Target, chorismate pyruvate-lyase from Methanosarcinales (possibly one domain of it): MIFNSIRDLCLPLRICAVTDGSITYLLEAIFKGDVEVQTITQKVVKADEEAAKLLKIKREEPVNHREVTLAINNRVYVFAKSLSPINRMPPQMREELMQADIPIGKILRSNRLETRRDLLEIERTRTPQHFPCETLSRKYVIIHNDEILLWINEIFPIDDRWNPD
Starting binder, an 81-residue minibinder: MDLREEEVTDDGIRYVAEYDRERGRLILTALPEDGDDDDVLLRIQRKVPREDASRAALRRALREFREENPVGVEYLAEERQ

The two are predicted to dock like this:
Amino acid sequence: MIFNSIRDLCLPLRICAVTDGSITYLLEAIFKGDVEVQTITQKVVKADEEAAKLLKIKREEPVNHREVTLAINNRVYVFAKSLSPINRMPPQMREELMQADIPIGKILRSNRLETRRDLLEIERTRTPQHFPCETLSRKYVIIHNDEILLWINEIFPIDDRWNPD
Amino acid sequence: MDLREEEVTDDGIRYVAEYDRERGRLILTALPEDGDDDDVLLRIQRKVPREDASRAALRRALREFREENPVGVEYLAEERQ
Repeated sequence: MIFNSIRDLCLPLRICAVTDGSITYLLEAIFKGDVEVQTITQKVVKADEEAAKLLKIKREEPVNHREVTLAINNRVYVFAKSLSPINRMPPQMREELMQADIPIGKILRSNRLETRRDLLEIERTRTPQHFPCETLSRKYVIIHNDEILLWINEIFPIDDRWNPD
Repeated sequence: MDLREEEVTDDGIRYVAEYDRERGRLILTALPEDGDDDDVLLRIQRKVPREDASRAALRRALREFREENPVGVEYLAEERQ
């Protein structure tokens, strides 16, 4: 099963790994604090071969590349990368995504988009550029009108920060 | 005249604390010592009232940020030269 890799993780991480909901809201509920979303990278790029495969678009189509951290108080809990094909976005969504530090889940809800999340992969790995410990990597797509609207990779550090006081 | 503090670790990571007086927010950034905005590894922001913003407060917040969010600094035995 795809969840064998998470069975020995603490409860909050197991919930984050399997949720179909907003990671932002989940973190706020778990830790009783406001999540600060901070953009690291936000730019439109032309799809390379990998992005084209992930999004099921042609190479060179415009893709929004976004990287953010989700933090509570002084501590980062999630590093998230997203790719989204610009040509599939409603215009209002496109403007919101490009202009502000707004969680993608809130943008989808405010635009009342009917979406489905399809989990692609969940694994334990290392991302030493962002976290010095083992990490949980979650990859999924958000589907709207049977097309991939977003591809998302969320990285969670596996250590004792997930044990709430 | 926004306040700014920074430090560089022995492992070559630059940590920067900058205070935005207009927004009342402290921005904390980690990047490689020789990196630019395209090389940022982590960044967070916190609400800090202007009366609490001082060089000492920024240095303390920067140290706490570094201690709570280390990046790329762990030794791996097989990766040592």

Every structure and every outcome below is computed, read from a structure prediction model's confidence in the interface; none is measured.

## Trial 1: Q45A

The first template is the starting design itself. The substitution falls at Q45, on the binder's fourth strand, where the glutamine side chain hydrogen-bonds to the backbone of the target's V37 and to the target's Q38. Alanine cuts that side chain back to a single methyl group.

So here's the deal with the Q45A variant: it is predicted to bind the target worse than the template. The starting design stays the template. The model doesn't settle on a reliable placement for the variant, so there are no new contacts to read. The likely reason is that alanine has no polar group with which to replace the two lost hydrogen bonds.

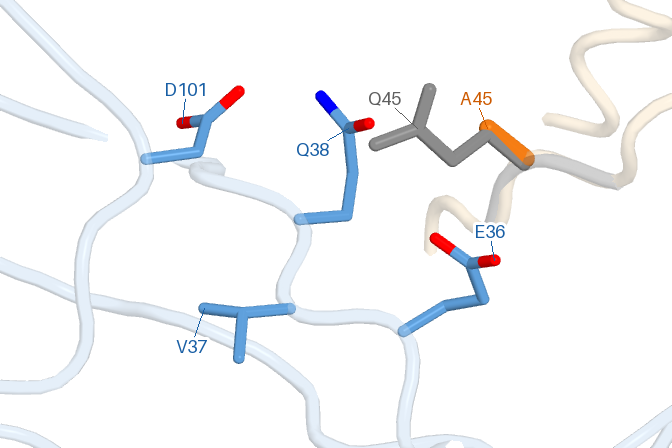
Close-up of Q45A laid onto the earlier design's pose, with the old side chain in gray, the new one in orange and the target's E36, V37, Q38 and D101 in blue. Throughout, dashed lines are the polar contacts of just the one model drawn; the discussion ignores those that don't recur across predictions.

## Trial 2: L41F/E68D/G72A

Three substitutions go in together. Binder L41, on strand 4, rests against the target's Q129, while its backbone hydrogen-bonds to H130. E68, on the first helix, makes only marginal contact with the target's N74, R75 and R161. G72, in a loop, shares a backbone-to-backbone hydrogen bond with P128.

With L41F/E68D/G72A in place, the binder appears in the prediction to underperform the template, which therefore carries on unchanged. No dependable pose emerges. A bulkier ring at 41, a shorter acid at 68 or an added methyl at 72 could each be responsible, and the trial can't separate them.

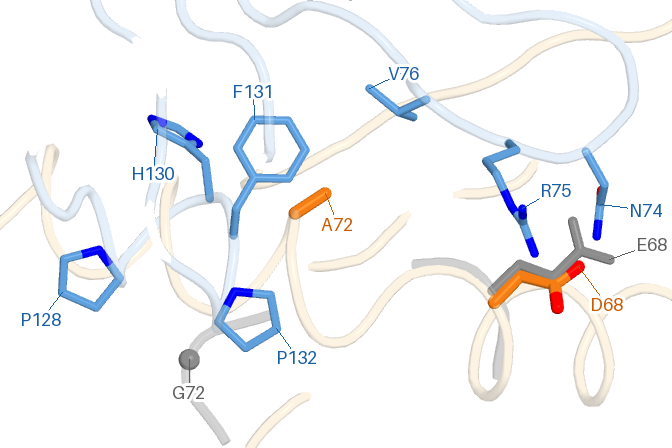
Close-up of E68D and G72A laid onto the earlier design's pose, with the target's N74, R75, V76, P128, H130, F131 and P132.

## Trial 3: L42F/E68W/E74Y

Binder L42 sits on strand 4 with its side chain against the target's V76. E68 is again the helix residue at the margin of N74, R75 and R161, and E74, on the second helix, just reaches the target's P132. All three become aromatic.

As long as L42F/E68W/E74Y is included, the binder is expected to underperform the template, so none of the three is kept. The model again gives no trustworthy placement. One possible reason is that the added bulk is hard to accommodate, though which ring matters is unknown.

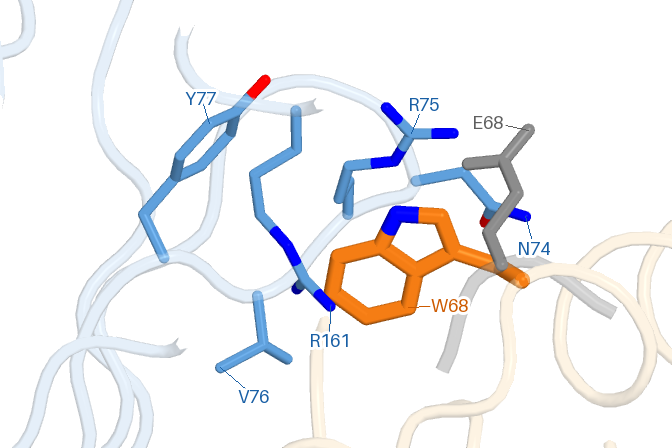
Close-up of E68W laid onto the earlier design's pose, with the target's N74, R75, V76, Y77 and R161.

## Trial 4: I27V

Binder I27 lies on strand 3 and has no lasting contact with the target. Valine is slightly smaller and just as hydrophobic.

On this prediction, I27V would make binding no different, and the template stays as it was. V27 doesn't touch the target consistently either. Elsewhere, the hydrogen bond from Q45 to the backbone of V37 drops out of the modelled interface, without a visible cost. The near-tie fits a conservative swap at a position that does little at the interface.

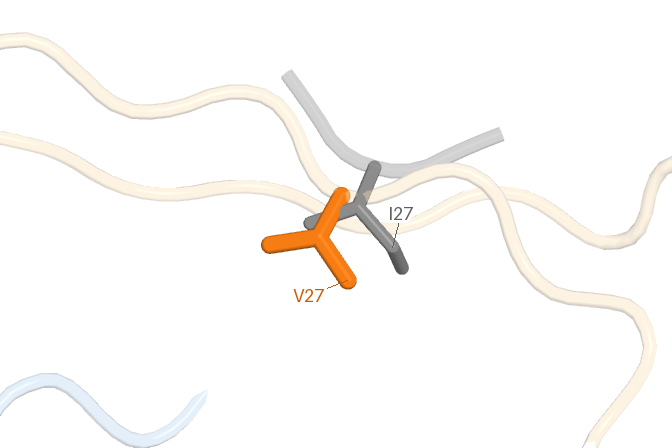
Close-up of I27V, where no target residue is close enough to be drawn.

## Trial 5: E68L/V73D

E68 returns, still at the edge of the target's N74, R75 and R161, and this time becomes leucine. V73, in a binder loop, has no steady partner on the target and becomes aspartate.

Seemingly, the E68L/V73D variant's predicted affinity for the target, compared with that of the template, is higher. Both substitutions are carried forward in a new template. L68 now lies against N74 and R75, while D73 only grazes P132. The firmer contact at 68 suggests that a hydrophobic side chain can cover this patch, but the two changes arrive together and the credit can't be divided.

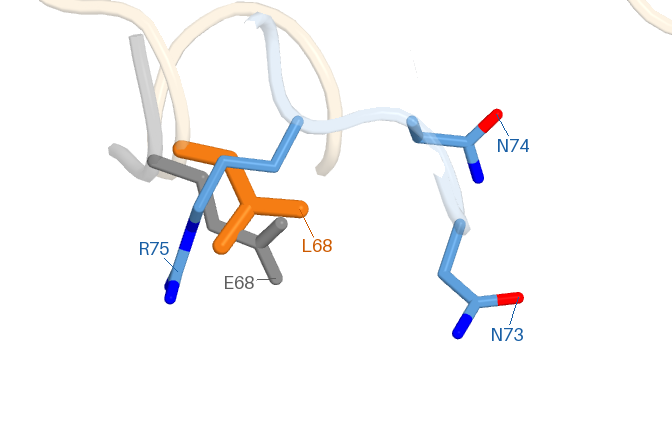
Close-up of E68L, with the target's N73, N74 and R75.

## Trial 6: E33D/V40P/P70K

E33 is a loop residue with no steady contact with the target. V40, also in a loop, sits against the target's I40, one hydrophobic side chain on another. P70, in a third loop, rests on the target's P132.

In simulations of the complex with the target, the E33D/V40P/P70K variant binds far less favorably than the template, which is retained. No reliable pose is available. Losing valine's contact with I40 and putting a charged lysine where a proline met a proline are both plausible causes, and the trial doesn't tell them apart.

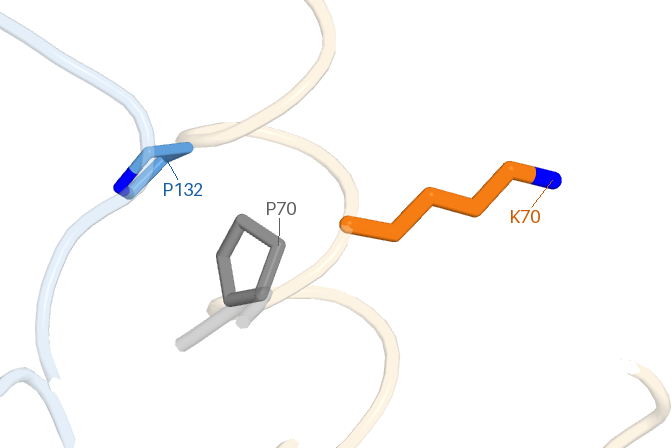
Close-up of P70K laid onto the earlier design's pose, with the target's P132.

## Trial 7: N69M

Here a single residue changes. Binder N69 sits in a loop, and its side chain hydrogen-bonds to the backbone of the target's N74 and V76. Methionine is longer and hydrophobic.

So here's the deal with the N69M variant: it is predicted to bind the target much worse than the template, which is kept. The model can't place the complex with any assurance. Since nothing else changes, the drop belongs to this position, probably because methionine can't replace asparagine's hydrogen bonds to the target's backbone.

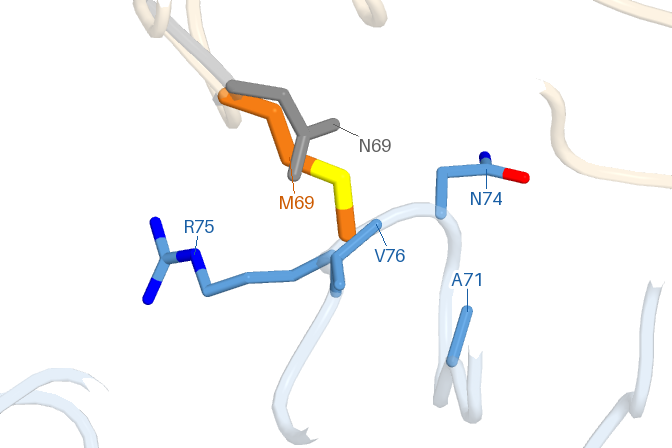
Close-up of N69M laid onto the earlier design's pose, with the target's A71, N74, R75 and V76.

## Trial 8: Q45V/P70K

In the current template, Q45 hydrogen-bonds to the backbone of V37 and to D101, and also lies against Q38. P70 still sits on P132. The substitutions give position 45 a purely hydrophobic side chain and position 70 a positive charge.

With Q45V/P70K in place, the binder appears in the prediction to fall far short of the template, so neither change is adopted. Once more, no pose can be trusted. Valine, like alanine before it, can't form glutamine's side-chain hydrogen bonds, which may explain part of the loss; the share due to P70K is unknown.

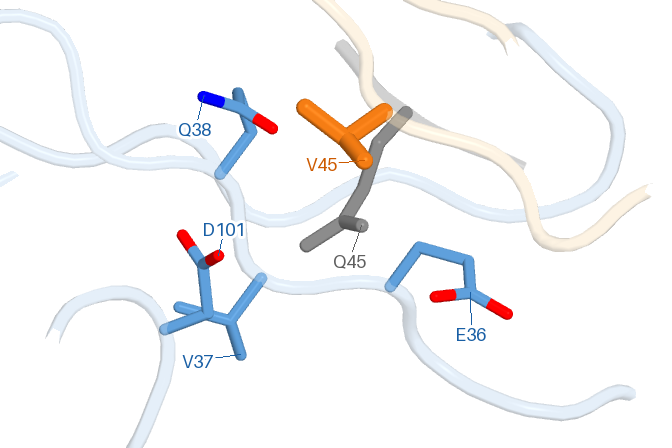
Close-up of Q45V laid onto the earlier design's pose, with the target's E36, V37, Q38 and D101.

## Trial 9: L41Q

L41 now changes alone. In the template, its one listed contact is the hydrogen bond from its backbone to the target's H130. Glutamine is of similar size but polar.

As long as L41Q is included, the binder is expected to outbind the template by a wide margin, and Q41 is carried forward. The backbone bond to H130 remains, and the new side chain adds a hydrogen bond to the backbone of Q129. That extra polar contact is the likely source of the gain.

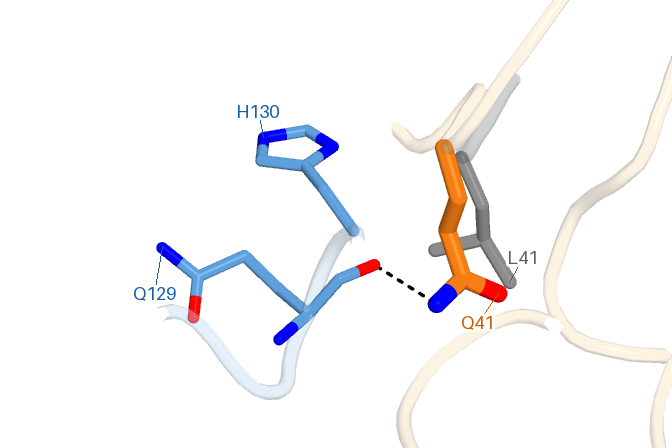
Close-up of L41Q, with the target's Q129 and H130.

## Trial 10: R43Q

Binder R43, on strand 4, lies against the target's Q38 and hydrogen-bonds through its side chain to the backbone of I40. Its own backbone hydrogen-bonds to T69. Glutamine is shorter and uncharged.

On this prediction, R43Q would make binding no different, and R43 stays in the template. Q43 hydrogen-bonds to Q38, rests against Q38 and I40, and keeps the backbone bond to T69. The positive charge seems unnecessary here, perhaps because the contacts are largely replaced.

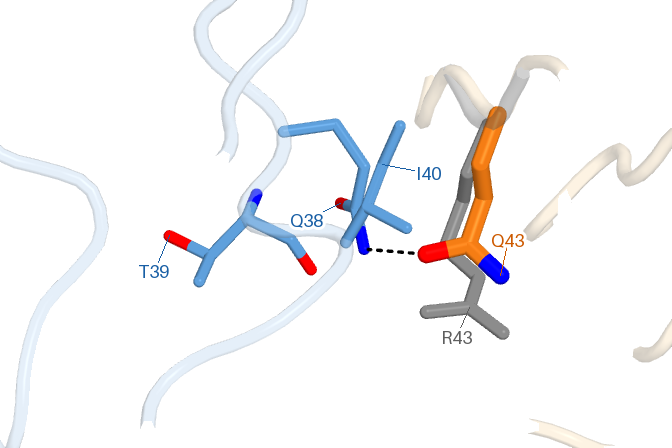
Close-up of R43Q, with the target's Q38, T39 and I40.

## Trial 11: Q41E

Q41 hydrogen-bonds through its side chain to the backbone of Q129, and through its backbone to H130. Glutamate is nearly the same size but carries a negative charge.

Seemingly, the Q41E variant's predicted affinity for the target, compared with that of the template, is far lower. Q41 stays. E41 still leans on Q129 and keeps the backbone bond to H130, but the side-chain hydrogen bond is gone. The likely reason is that this spot suits a neutral polar group and not a charged one.

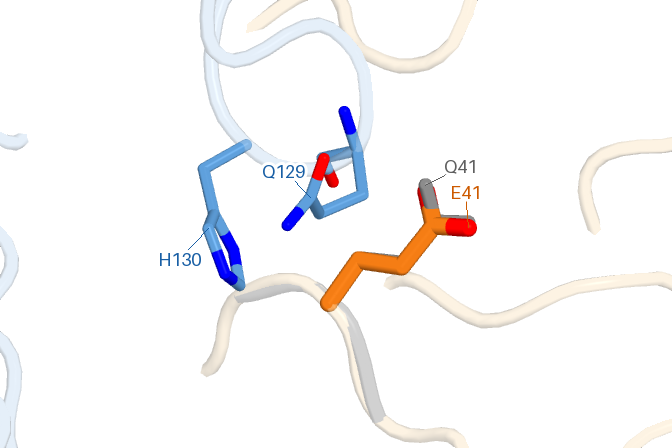
Close-up of Q41E, with the target's Q129 and H130.

## Trial 12: L42I/R43N

L42 still sits against the target's V76. R43 still touches Q38, hydrogen-bonds to the backbone of I40 and makes its backbone bond to T69. Isoleucine moves the branch of the side chain, and asparagine is much shorter than arginine.

In simulations of the complex with the target, the L42I/R43N variant binds far less favorably than the template, which remains in use. There is no confident placement to inspect. Isoleucine's different shape may fit poorly against V76, but asparagine at 43 could equally be at fault.

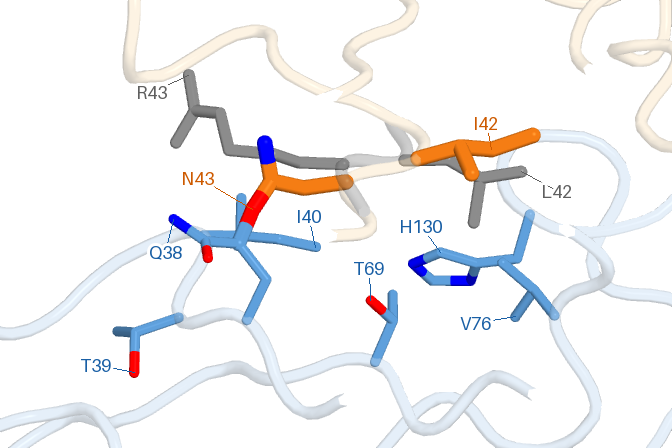
Close-up of L42I and R43N laid onto the earlier design's pose, with the target's Q38, T39, I40, T69, V76 and H130.

## Trial 13: Q41G/R46E

Q41 holds the backbones of Q129 and H130 as before. R46, further along strand 4, rests against the target's N74. Glycine removes the side chain at 41, and glutamate reverses the charge at 46.

So here's the deal with the Q41G/R46E variant: it is predicted to bind the target much worse than the template, so both changes are dropped. G41 keeps only the backbone bond to H130. E46 gains a hydrogen bond to N74, while the binder's E64 loses its own, and the backbone of D39 picks up a bond to Q129. Losing glutamine's side-chain bond probably contributes, though the effect of R46E can't be separated.

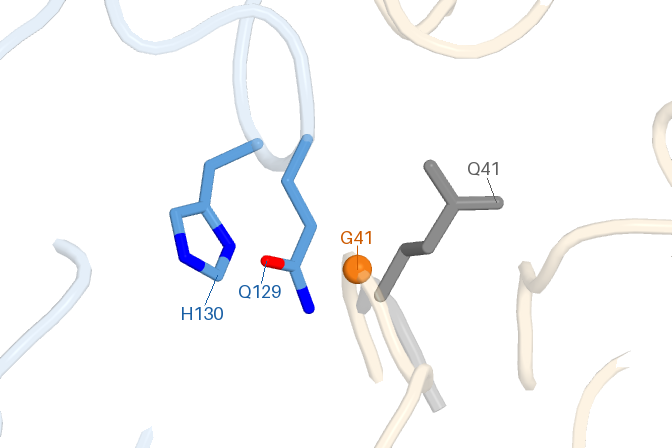
Close-up of Q41G, with the target's Q129 and H130.

## Trial 14: R46L

R46 now changes by itself, from a long, positively charged side chain against N74 to a hydrophobic one.

With R46L in place, the binder appears in the prediction to fall far short of the template, and R46 is kept. L46 sits against both N73 and N74, and the backbone of A61 gains a hydrogen bond to N74, while Q45 loses its contact with Q38. These modest shifts don't explain so large a drop.

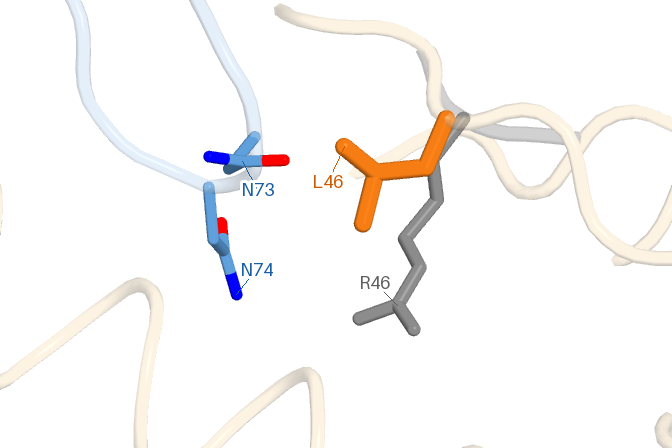
Close-up of R46L, with the target's N73 and N74.

## Trial 15: I27V/R43A/I44M

I27 now makes slight contact with the target's Q38. R43 has its familiar contacts with Q38, I40 and T69. I44, on strand 4, rests against N74. Valine and alanine trim the first two positions, and methionine lengthens the third.

As long as I27V/R43A/I44M is included, the binder is expected to outbind the template, and all three changes are carried forward. V27 still only skims Q38. A43 gives up its side-chain contacts but keeps the backbone bond to T69. M44 reaches A71, N74 and V76, and this wider hydrophobic contact may drive the gain, though the three changes aren't tested apart.

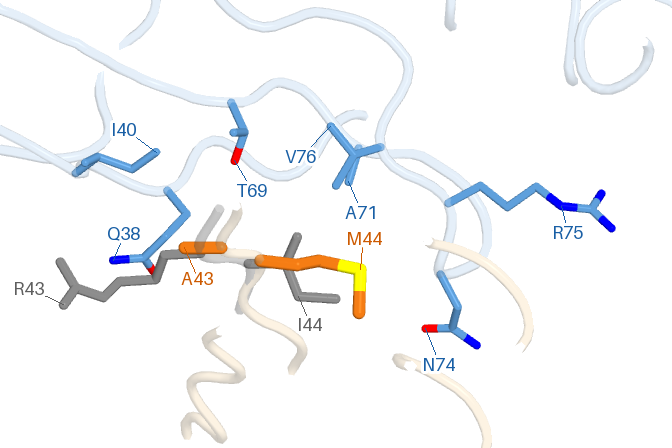
Close-up of R43A and I44M, with the target's Q38, I40, T69, A71, N74, R75 and V76.

## The best design

This last variant is the overall best, and it is predicted to bind far better than the starting design. It carries I27V, L41Q, R43A, I44M, E68L and V73D.

Final binder: MDLREEEVTDDGIRYVAEYDRERGRLVLTALPEDGDDDDVQLAMQRKVPREDASRAALRRALREFRELNPVGDEYLAEERQ

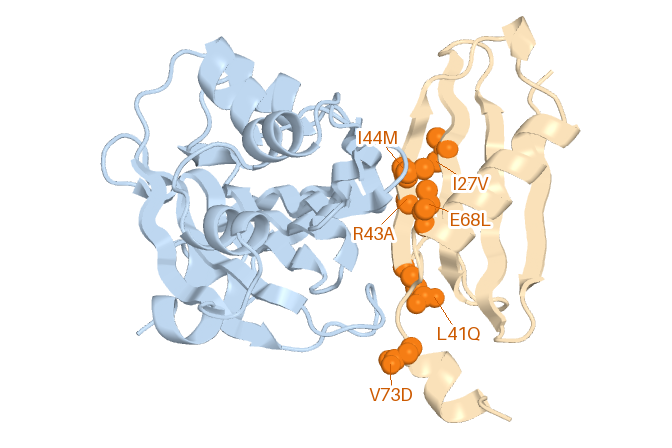
The whole final complex, with the target in pale blue, the binder in pale orange and the side chains that differ from the start as orange spheres.

## What this target wants from a binder

The predictions favor a fourth strand that matches the target's exposed backbone with neutral polar side chains. Glutamine at 41 is the clearest case: it is predicted to do far better than leucine or glutamate in single swaps. Glutamine at 45 also looks important, since alanine alone weakens the predicted binding. In the loop, asparagine at 69 belongs in the same group, and methionine there is strongly disfavored.

Between these polar anchors, the predictions favor hydrophobic side chains: V40 against the target's I40, L42 against V76 and F131, M44 across A71, N74 and V76, and L68 over N74 and R75. The support is weaker here, because every substitution at these positions came with others.

Position 43 is tolerant. Arginine and glutamine are predicted to be equivalent, and alanine appears in the best design, all with the backbone bond to T69 intact. Asparagine was tried only in a pair that failed. Arginine at 46 is worth keeping, although the contacts don't show why.

Two salt bridges in the final model, from the binder's R23 to D101 and from R25 to E36, suggest positive charge suits those spots, but neither was tested. What the predictions advise against is a negative charge at 41 and the loss of hydrogen-bonding side chains at 45 or 69. Lysine at 70, in place of the proline that meets P132, is best treated with caution: it appears in two variants with far weaker predicted binding, but never alone.